Designing a minibinder against a DUF3168 domain-containing protein

The target is a DUF3168 domain-containing protein from Pseudomonadota, or possibly one domain of it: MVEDDIRAVLGPLVADEVYPGVAPDGASQPRITYHWVGGAPLNFLEGVPDLRNGRLQIDVWAELDQDAARIVRQAEDALRLSPILRATTEGGALSDHEPDTKLYARKQTFSIWFKD

The starting design is a 94-residue minibinder: SDEIEELAEELIELAEEFEDEDMRILAVAAYNYLVFERRGDEELAEAYAEYLKKKREVIEEKAEEAEDEGDEEEAERIQEVKDKLDELLEKIEQ

This is the structural model for those sequences.
Amino acid sequence: MVEDDIRAVLGPLVADEVYPGVAPDGASQPRITYHWVGGAPLNFLEGVPDLRNGRLQIDVWAELDQDAARIVRQAEDALRLSPILRATTEGGALSDHEPDTKLYARKQTFSIWFKD
Amino acid sequence: SDEIEELAEELIELAEEFEDEDMRILAVAAYNYLVFERRGDEELAEAYAEYLKKKREVIEEKAEEAEDEGDEEEAERIQEVKDKLDELLEKIEQ
Repeated sequence: MVEDDIRAVLGPLVADEVYPGVAPDGASQPRITYHWVGGAPLNFLEGVPDLRNGRLQIDVWAELDQDAARIVRQAEDALRLSPILRATTEGGALSDHEPDTKLYARKQTFSIWFKD
Repeated sequence: SDEIEELAEELIELAEEFEDEDMRILAVAAYNYLVFERRGDEELAEAYAEYLKKKREVIEEKAEEAEDEGDEEEAERIQEVKDKLDELLEKIEQ
């Protein structure tokens, strides 16, 4: 399952604190949340069975902005160099600050190709 | 080194014979360790090595579960993965 691969690639960066969508209450930081941009992955290459394309957004959350920045760059390298996710970046990382948690975020979207 | 690369490739091959979430994760982590080790990215290579150490416990629990269920053939297959992981981790730490 592609989400297992996402956890394996990103988990080492944040001590397994990788969550789909929203982190559970009590999740530590730094952590990564992810979601599919535009809904479920679509197959844009008809005639290539099992190969799917999805747009995956990664949000890195950290107490310090410099940590979020470092980790999102590491995540980019890890995702781009993974042969099983075949990721390419879609634009640069966006900075944010969540007022409720007071965490800094760096948000990056990737186009990934994977076999299901 | 060549020995580390060979051990990691053997571990990946053994783990990929399973249709199991934990084994898939192990294979992916071992592969990424190799990628960053070959590129000389010490920080990321170390992150994946530490992740492999953490996953060792998961593999050990799987072997124990198979033994407890009386599936000796499956337990042996899982133990082979664990042994290869231990060999790799020992070599990495040298």

The site is largely helical. One stretch of the target offers A8, V9 and P12, flanked by the charged D4, D5, R7 and D16, and another runs from R70 to I84 and includes the nonpolar A78, L81 and P83. The binder faces them with helices 2 and 3.

All structures and outcomes here are computed predictions, and none is measured. Each trial mutates the best binder so far, called the incumbent, and is compared with it.

1. Q: What does Y31G, in helix 2, do? A: It outperforms the starting design in silico and becomes the incumbent. The tyrosine rests against target P83, which glycine only grazes, while binder N32 gains contact with target S82 and binder Y48 with target V9. Glycine usually costs helix stability, but removing the ring may let the neighboring side chains settle closer.

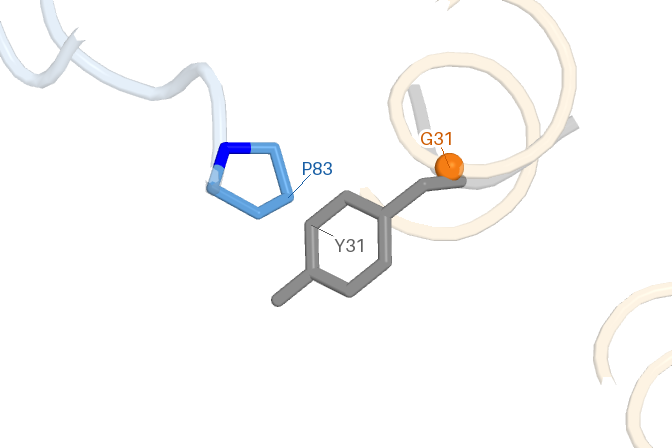
Y31G beside target P83, with the old side chain gray, the new one orange and the target's residues blue. Dashes in these pictures mark polar contacts in a single prediction; a bond that most other predictions lack is treated as absent in the text.

2. Q: How does Y51F, in helix 3, fare? A: It scores above the incumbent and is carried forward. Phenylalanine keeps the tyrosine's packing against target G11, P12 and D16, giving up only the hydrogen bond to D16. The ring seems to be the useful part, and the hydroxyl's bond may not repay the cost of shedding water.

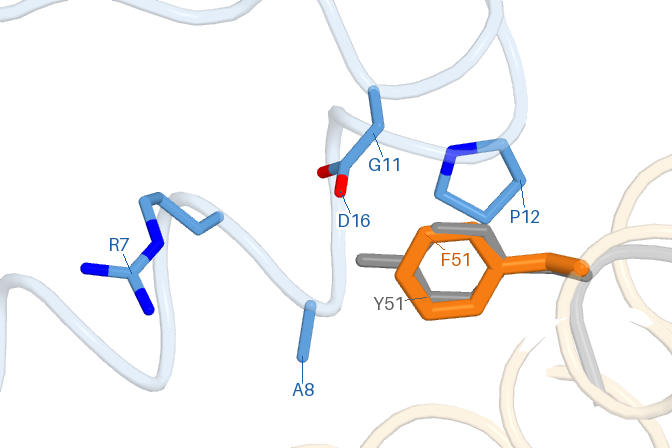
Y51F with target R7, A8, G11, P12 and D16.

3. Q: What comes of Y48L, a turn away in helix 3? A: The variant scores far below the incumbent and is dropped. Binder Y48 lies against target V9 and P12 and hydrogen-bonds to the V9 backbone. With leucine, no reliable binding arrangement is predicted. Leucine has neither the flat ring nor the hydroxyl, which suggests that hydrophobicity alone is not enough here.

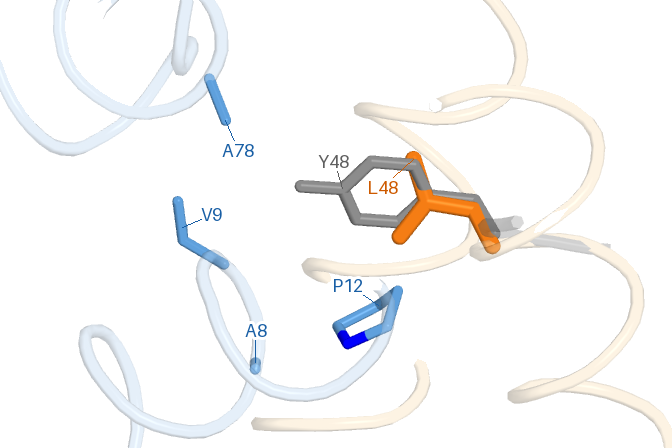
Y48L laid onto the earlier design's pose, with target A8, V9, P12 and A78.

4. Q: What is the effect of V28R in helix 2? A: It underperforms in silico by a wide margin, so valine stays. Valine sits against target A8 and I84, whereas the arginine variant cannot be placed with confidence. A long, charged side chain probably fits poorly on this small nonpolar patch.

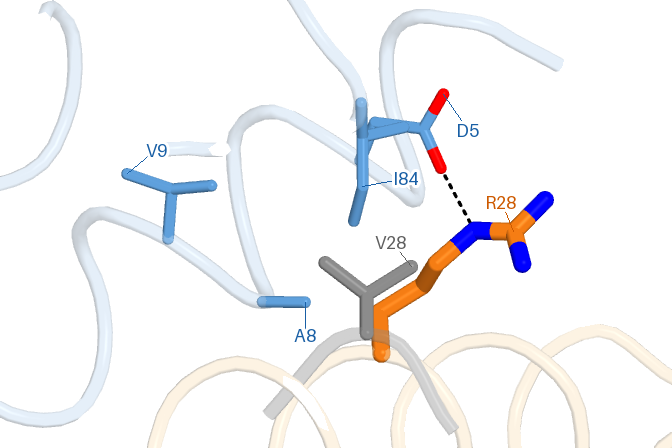
V28R with target D5, A8, V9 and I84.

5. Q: How does E21Q/F36H/K54D, spanning helices 2 and 3, compare? A: It scores below the incumbent and is not kept. Binder Q21 trades a salt bridge with target R7 for a hydrogen bond to D4. Binder H36 still touches target L81 but loses the phenylalanine's contacts with D77 and A78. Binder K54 only brushes target A15, and D54 has no lasting partner. Elsewhere, binder I25 gains target R7 and binder N32 loses target S82. Reduced packing at position 36 is a plausible cause, though this trial does not separate the mutations.

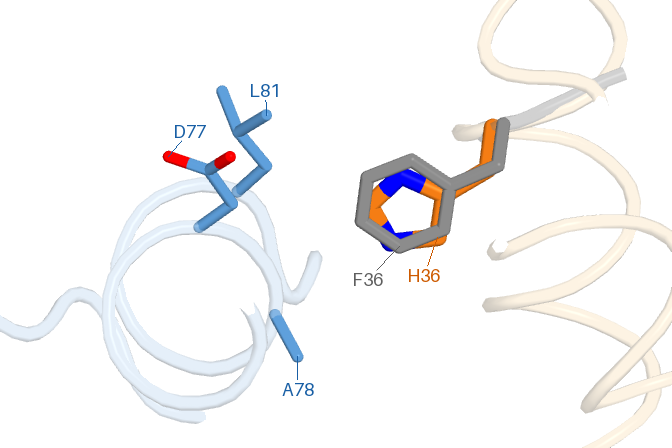
F36H with target D77, A78 and L81.

6. Q: What happens with A47E in helix 3? A: It falls far below the incumbent in silico and is discarded. The alanine's methyl group meets target P12, and with glutamate the predicted complex becomes uncertain. There is likely little room beside the proline, which also offers nothing to offset a buried charge.

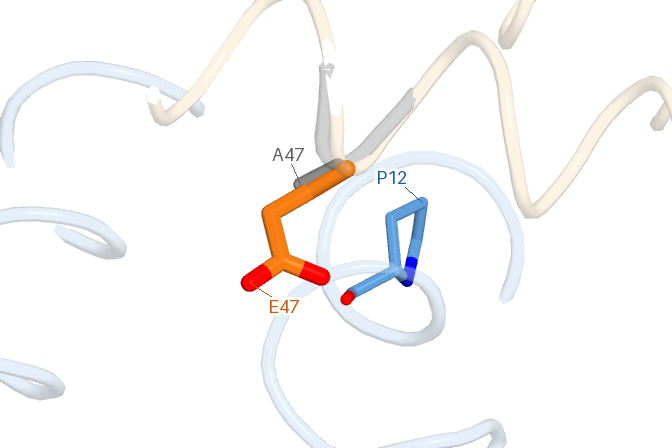
A47E beside target P12.

7. Q: Where does Y48S leave the design? A: It scores far below the incumbent, and tyrosine remains. No dependable pose emerges, so the serine's contacts are unknown. Serine has a hydroxyl, but it is presumably too short to reach the backbone of target V9 as tyrosine does, or to cover V9 and P12.

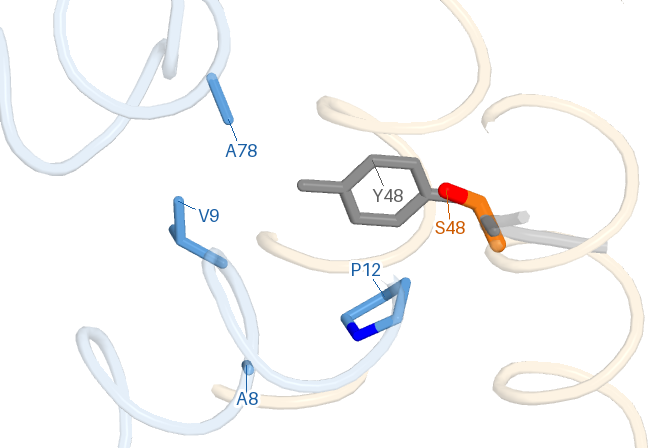
Y48S with target A8, V9, P12 and A78.

8. Q: What does I25L, in helix 2, do? A: The variant heavily underperforms in silico and is set aside. Isoleucine nestles against target D4 and A8, while the leucine variant has no trustworthy placement. The two residues match in size and differ in branching, so exact shape may matter, although the contacts do not explain so large a drop.

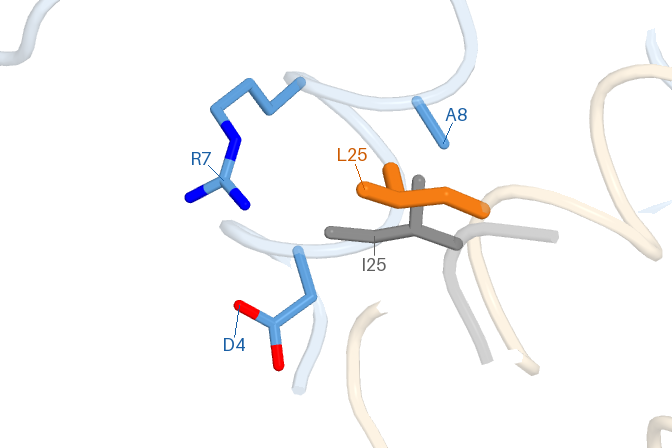
I25L with target D4, R7 and A8.

9. Q: How does F36L/E43D/Y48H, across helices 2 and 3, fare? A: It scores far below the incumbent, and none of it is kept. In the incumbent, F36 covers target D77, A78 and L81, E43 pairs with target R70 and hydrogen-bonds to Q74, and Y48 engages target V9 and P12. The variant yields no convincing complex. The earlier results at position 48 make Y48H a suspect, but the other mutations may contribute.

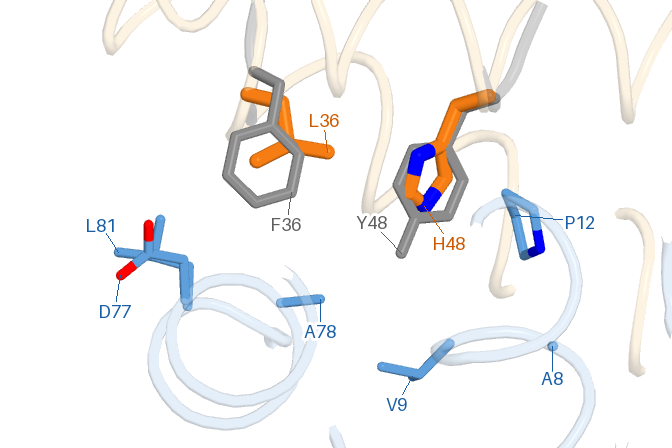
Y48H and F36L with target A8, V9, P12, D77, A78 and L81.

10. Q: What does E21Q do on its own? A: It scores about level with the incumbent, which stays. Glutamine removes a negative charge close to target D4 and hydrogen-bonds to that residue, but forfeits the salt bridge with target R7. These effects may roughly cancel. The result points to F36H, K54D or the combination as the source of the decline in trial 5.

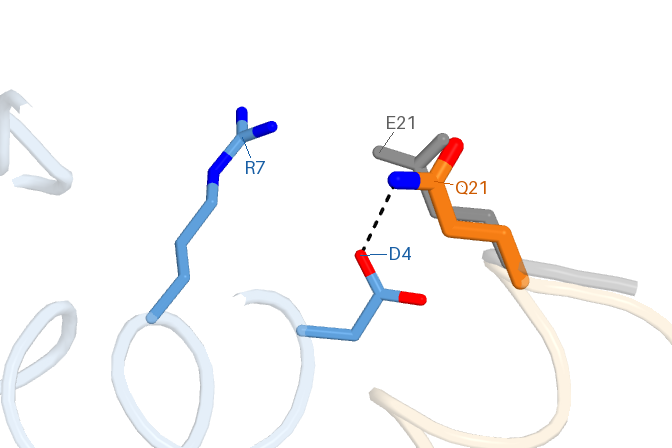
E21Q with target D4 and R7.

11. Q: What comes of N32Q in helix 2? A: It outperforms the incumbent in silico by a wide margin and takes its place. Asparagine touches target S82. Glutamine keeps that contact, adds packing against target V9 and hydrogen-bonds to the backbone of target A78, although binder V35 loses touch with target P83. The extra methylene apparently gives the amide enough reach to link both stretches of the site.

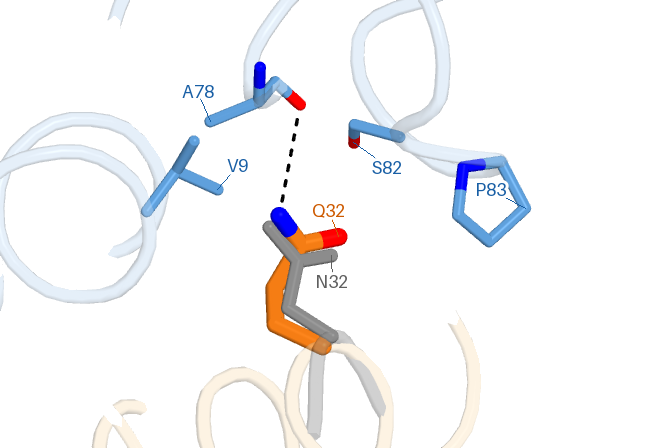
N32Q with target V9, A78, S82 and P83.

12. Q: How does R24Y, in helix 2, compare? A: The variant scores far below the incumbent, so arginine is retained. Its salt bridge with target D5 gives way to a hydrogen bond and packing from tyrosine. Binder I25 also loses target D4, and binder F51 and K55 both lose target D16. The charge pair may help hold the whole binder in position, in a way that a neutral ring cannot.

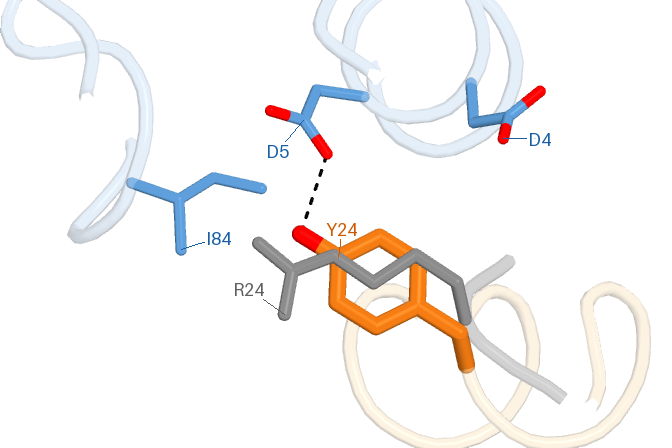
R24Y with target D4, D5 and I84.

13. Q: What is the effect of E43D alone? A: It roughly ties with the incumbent in silico and is not adopted. Glutamate hydrogen-bonds to target Q74, while the shorter aspartate makes no persistent contact. That bond seems to add little, which also makes E43D a less likely culprit in trial 9, though the incumbent has since changed.

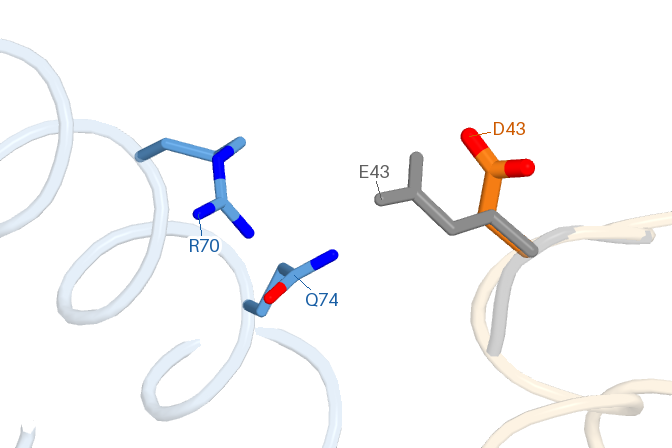
E43D with target R70 and Q74.

14. Q: What happens with E21S/G31M/K55R, in helices 2 and 3? A: It scores above the incumbent, and all three mutations are carried forward. Binder S21 hydrogen-bonds to target D4, replacing a close approach of two negative charges. Binder M31 lies against target P83 and I84, where glycine has no stable contact. Binder R55 loses the lysine's salt bridge with target D16 and remains near the like-charged target R7. Relief of repulsion and new packing from a flexible chain could both help, but no single mutation can be credited.

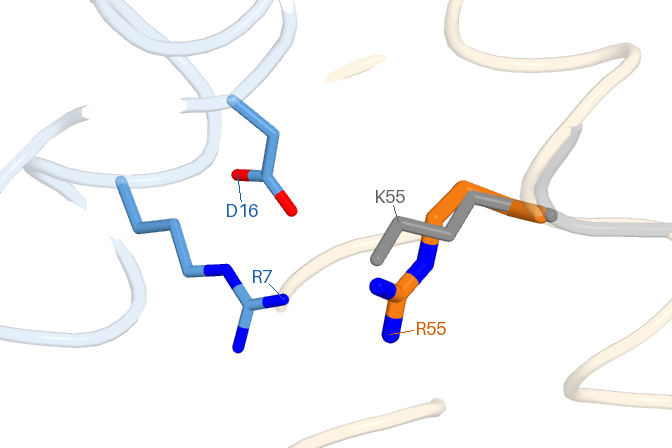
K55R with target R7 and D16.

15. Q: Where does Y48G leave the design? A: It underperforms the incumbent in silico and is dropped. Glycine loses the hydrogen bond and packing at target V9 and scarcely reaches P12. Binder Q32 loses target S82, and binder F36 loses target D77 and L81, while binder R24, E43 and F51 gain target D4, R70 and A8, respectively. The interface appears to shift without the ring. The drop is milder than with leucine or serine, perhaps because this incumbent has more support elsewhere, so it does not show that glycine is the better substitute.

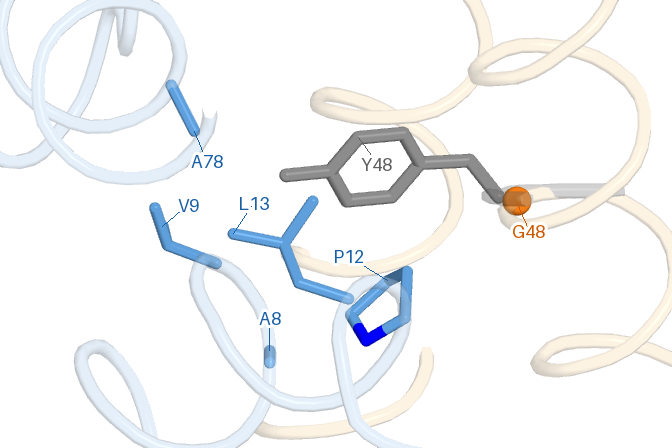
Y48G with target A8, V9, P12, L13 and A78.

16. Q: What does L44M, in helix 3, do? A: It scores about the same as the incumbent, so leucine stays. Methionine keeps the contact with target Q74 and also reaches target L13, while binder F36 loses target D77. Gain and loss may balance, and the position seems to accept either nonpolar chain.

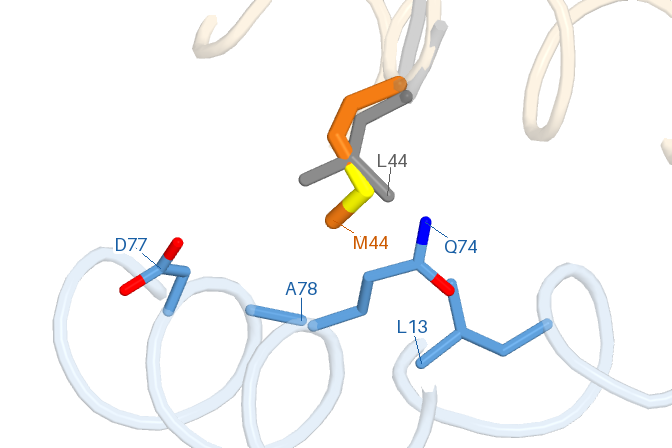
L44M with target L13, Q74, D77 and A78.

The best design comes from trial 14, carries E21S/Y31M/N32Q/Y51F/K55R relative to the start, and scores far above the starting design with a confidently predicted interface: SDEIEELAEELIELAEEFEDSDMRILAVAAMQYLVFERRGDEELAEAYAEFLKKRREVIEEKAEEAEDEGDEEEAERIQEVKDKLDELLEKIEQ

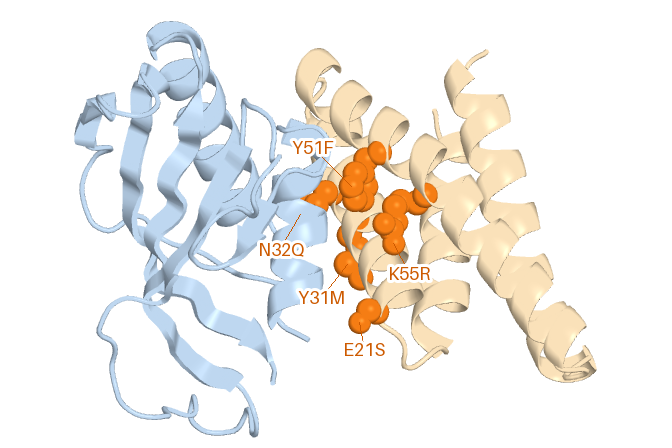
The whole final complex, with the target pale blue, the binder pale orange and the side chains that differ from the start as orange spheres.

What does this target want from a binder? The predictions favor close nonpolar packing around target A8, V9 and P12, together with hydrogen bonds to the target's backbone. Binder Y48 and Q32 each supply both, bonding to target V9 and A78, respectively. Around them, the favored binder residues are the beta-branched I25 and V28 against target A8, and the small A47 and aromatic F51 against target P12. Binder R24 provides a positive partner for target D5.

On less direct evidence, from combined mutations, the predictions favor binder F36 over target A78 and L81, a small neutral S21 beside target D4, and a flexible M31 on target P83 and I84. Binder R55 has no demonstrated benefit of its own, and positions 43 and 44 tolerate the conservative changes tried.

For predicted binding, the changes to avoid in the binder are replacing Y48, putting long charged side chains at 28 or 47, altering the branching at 25, and exchanging R24 for tyrosine. Tyrosine is also disfavored at 31 and 51, so the predictions favor it specifically at 48, where its ring packs and its hydroxyl reaches the target's backbone.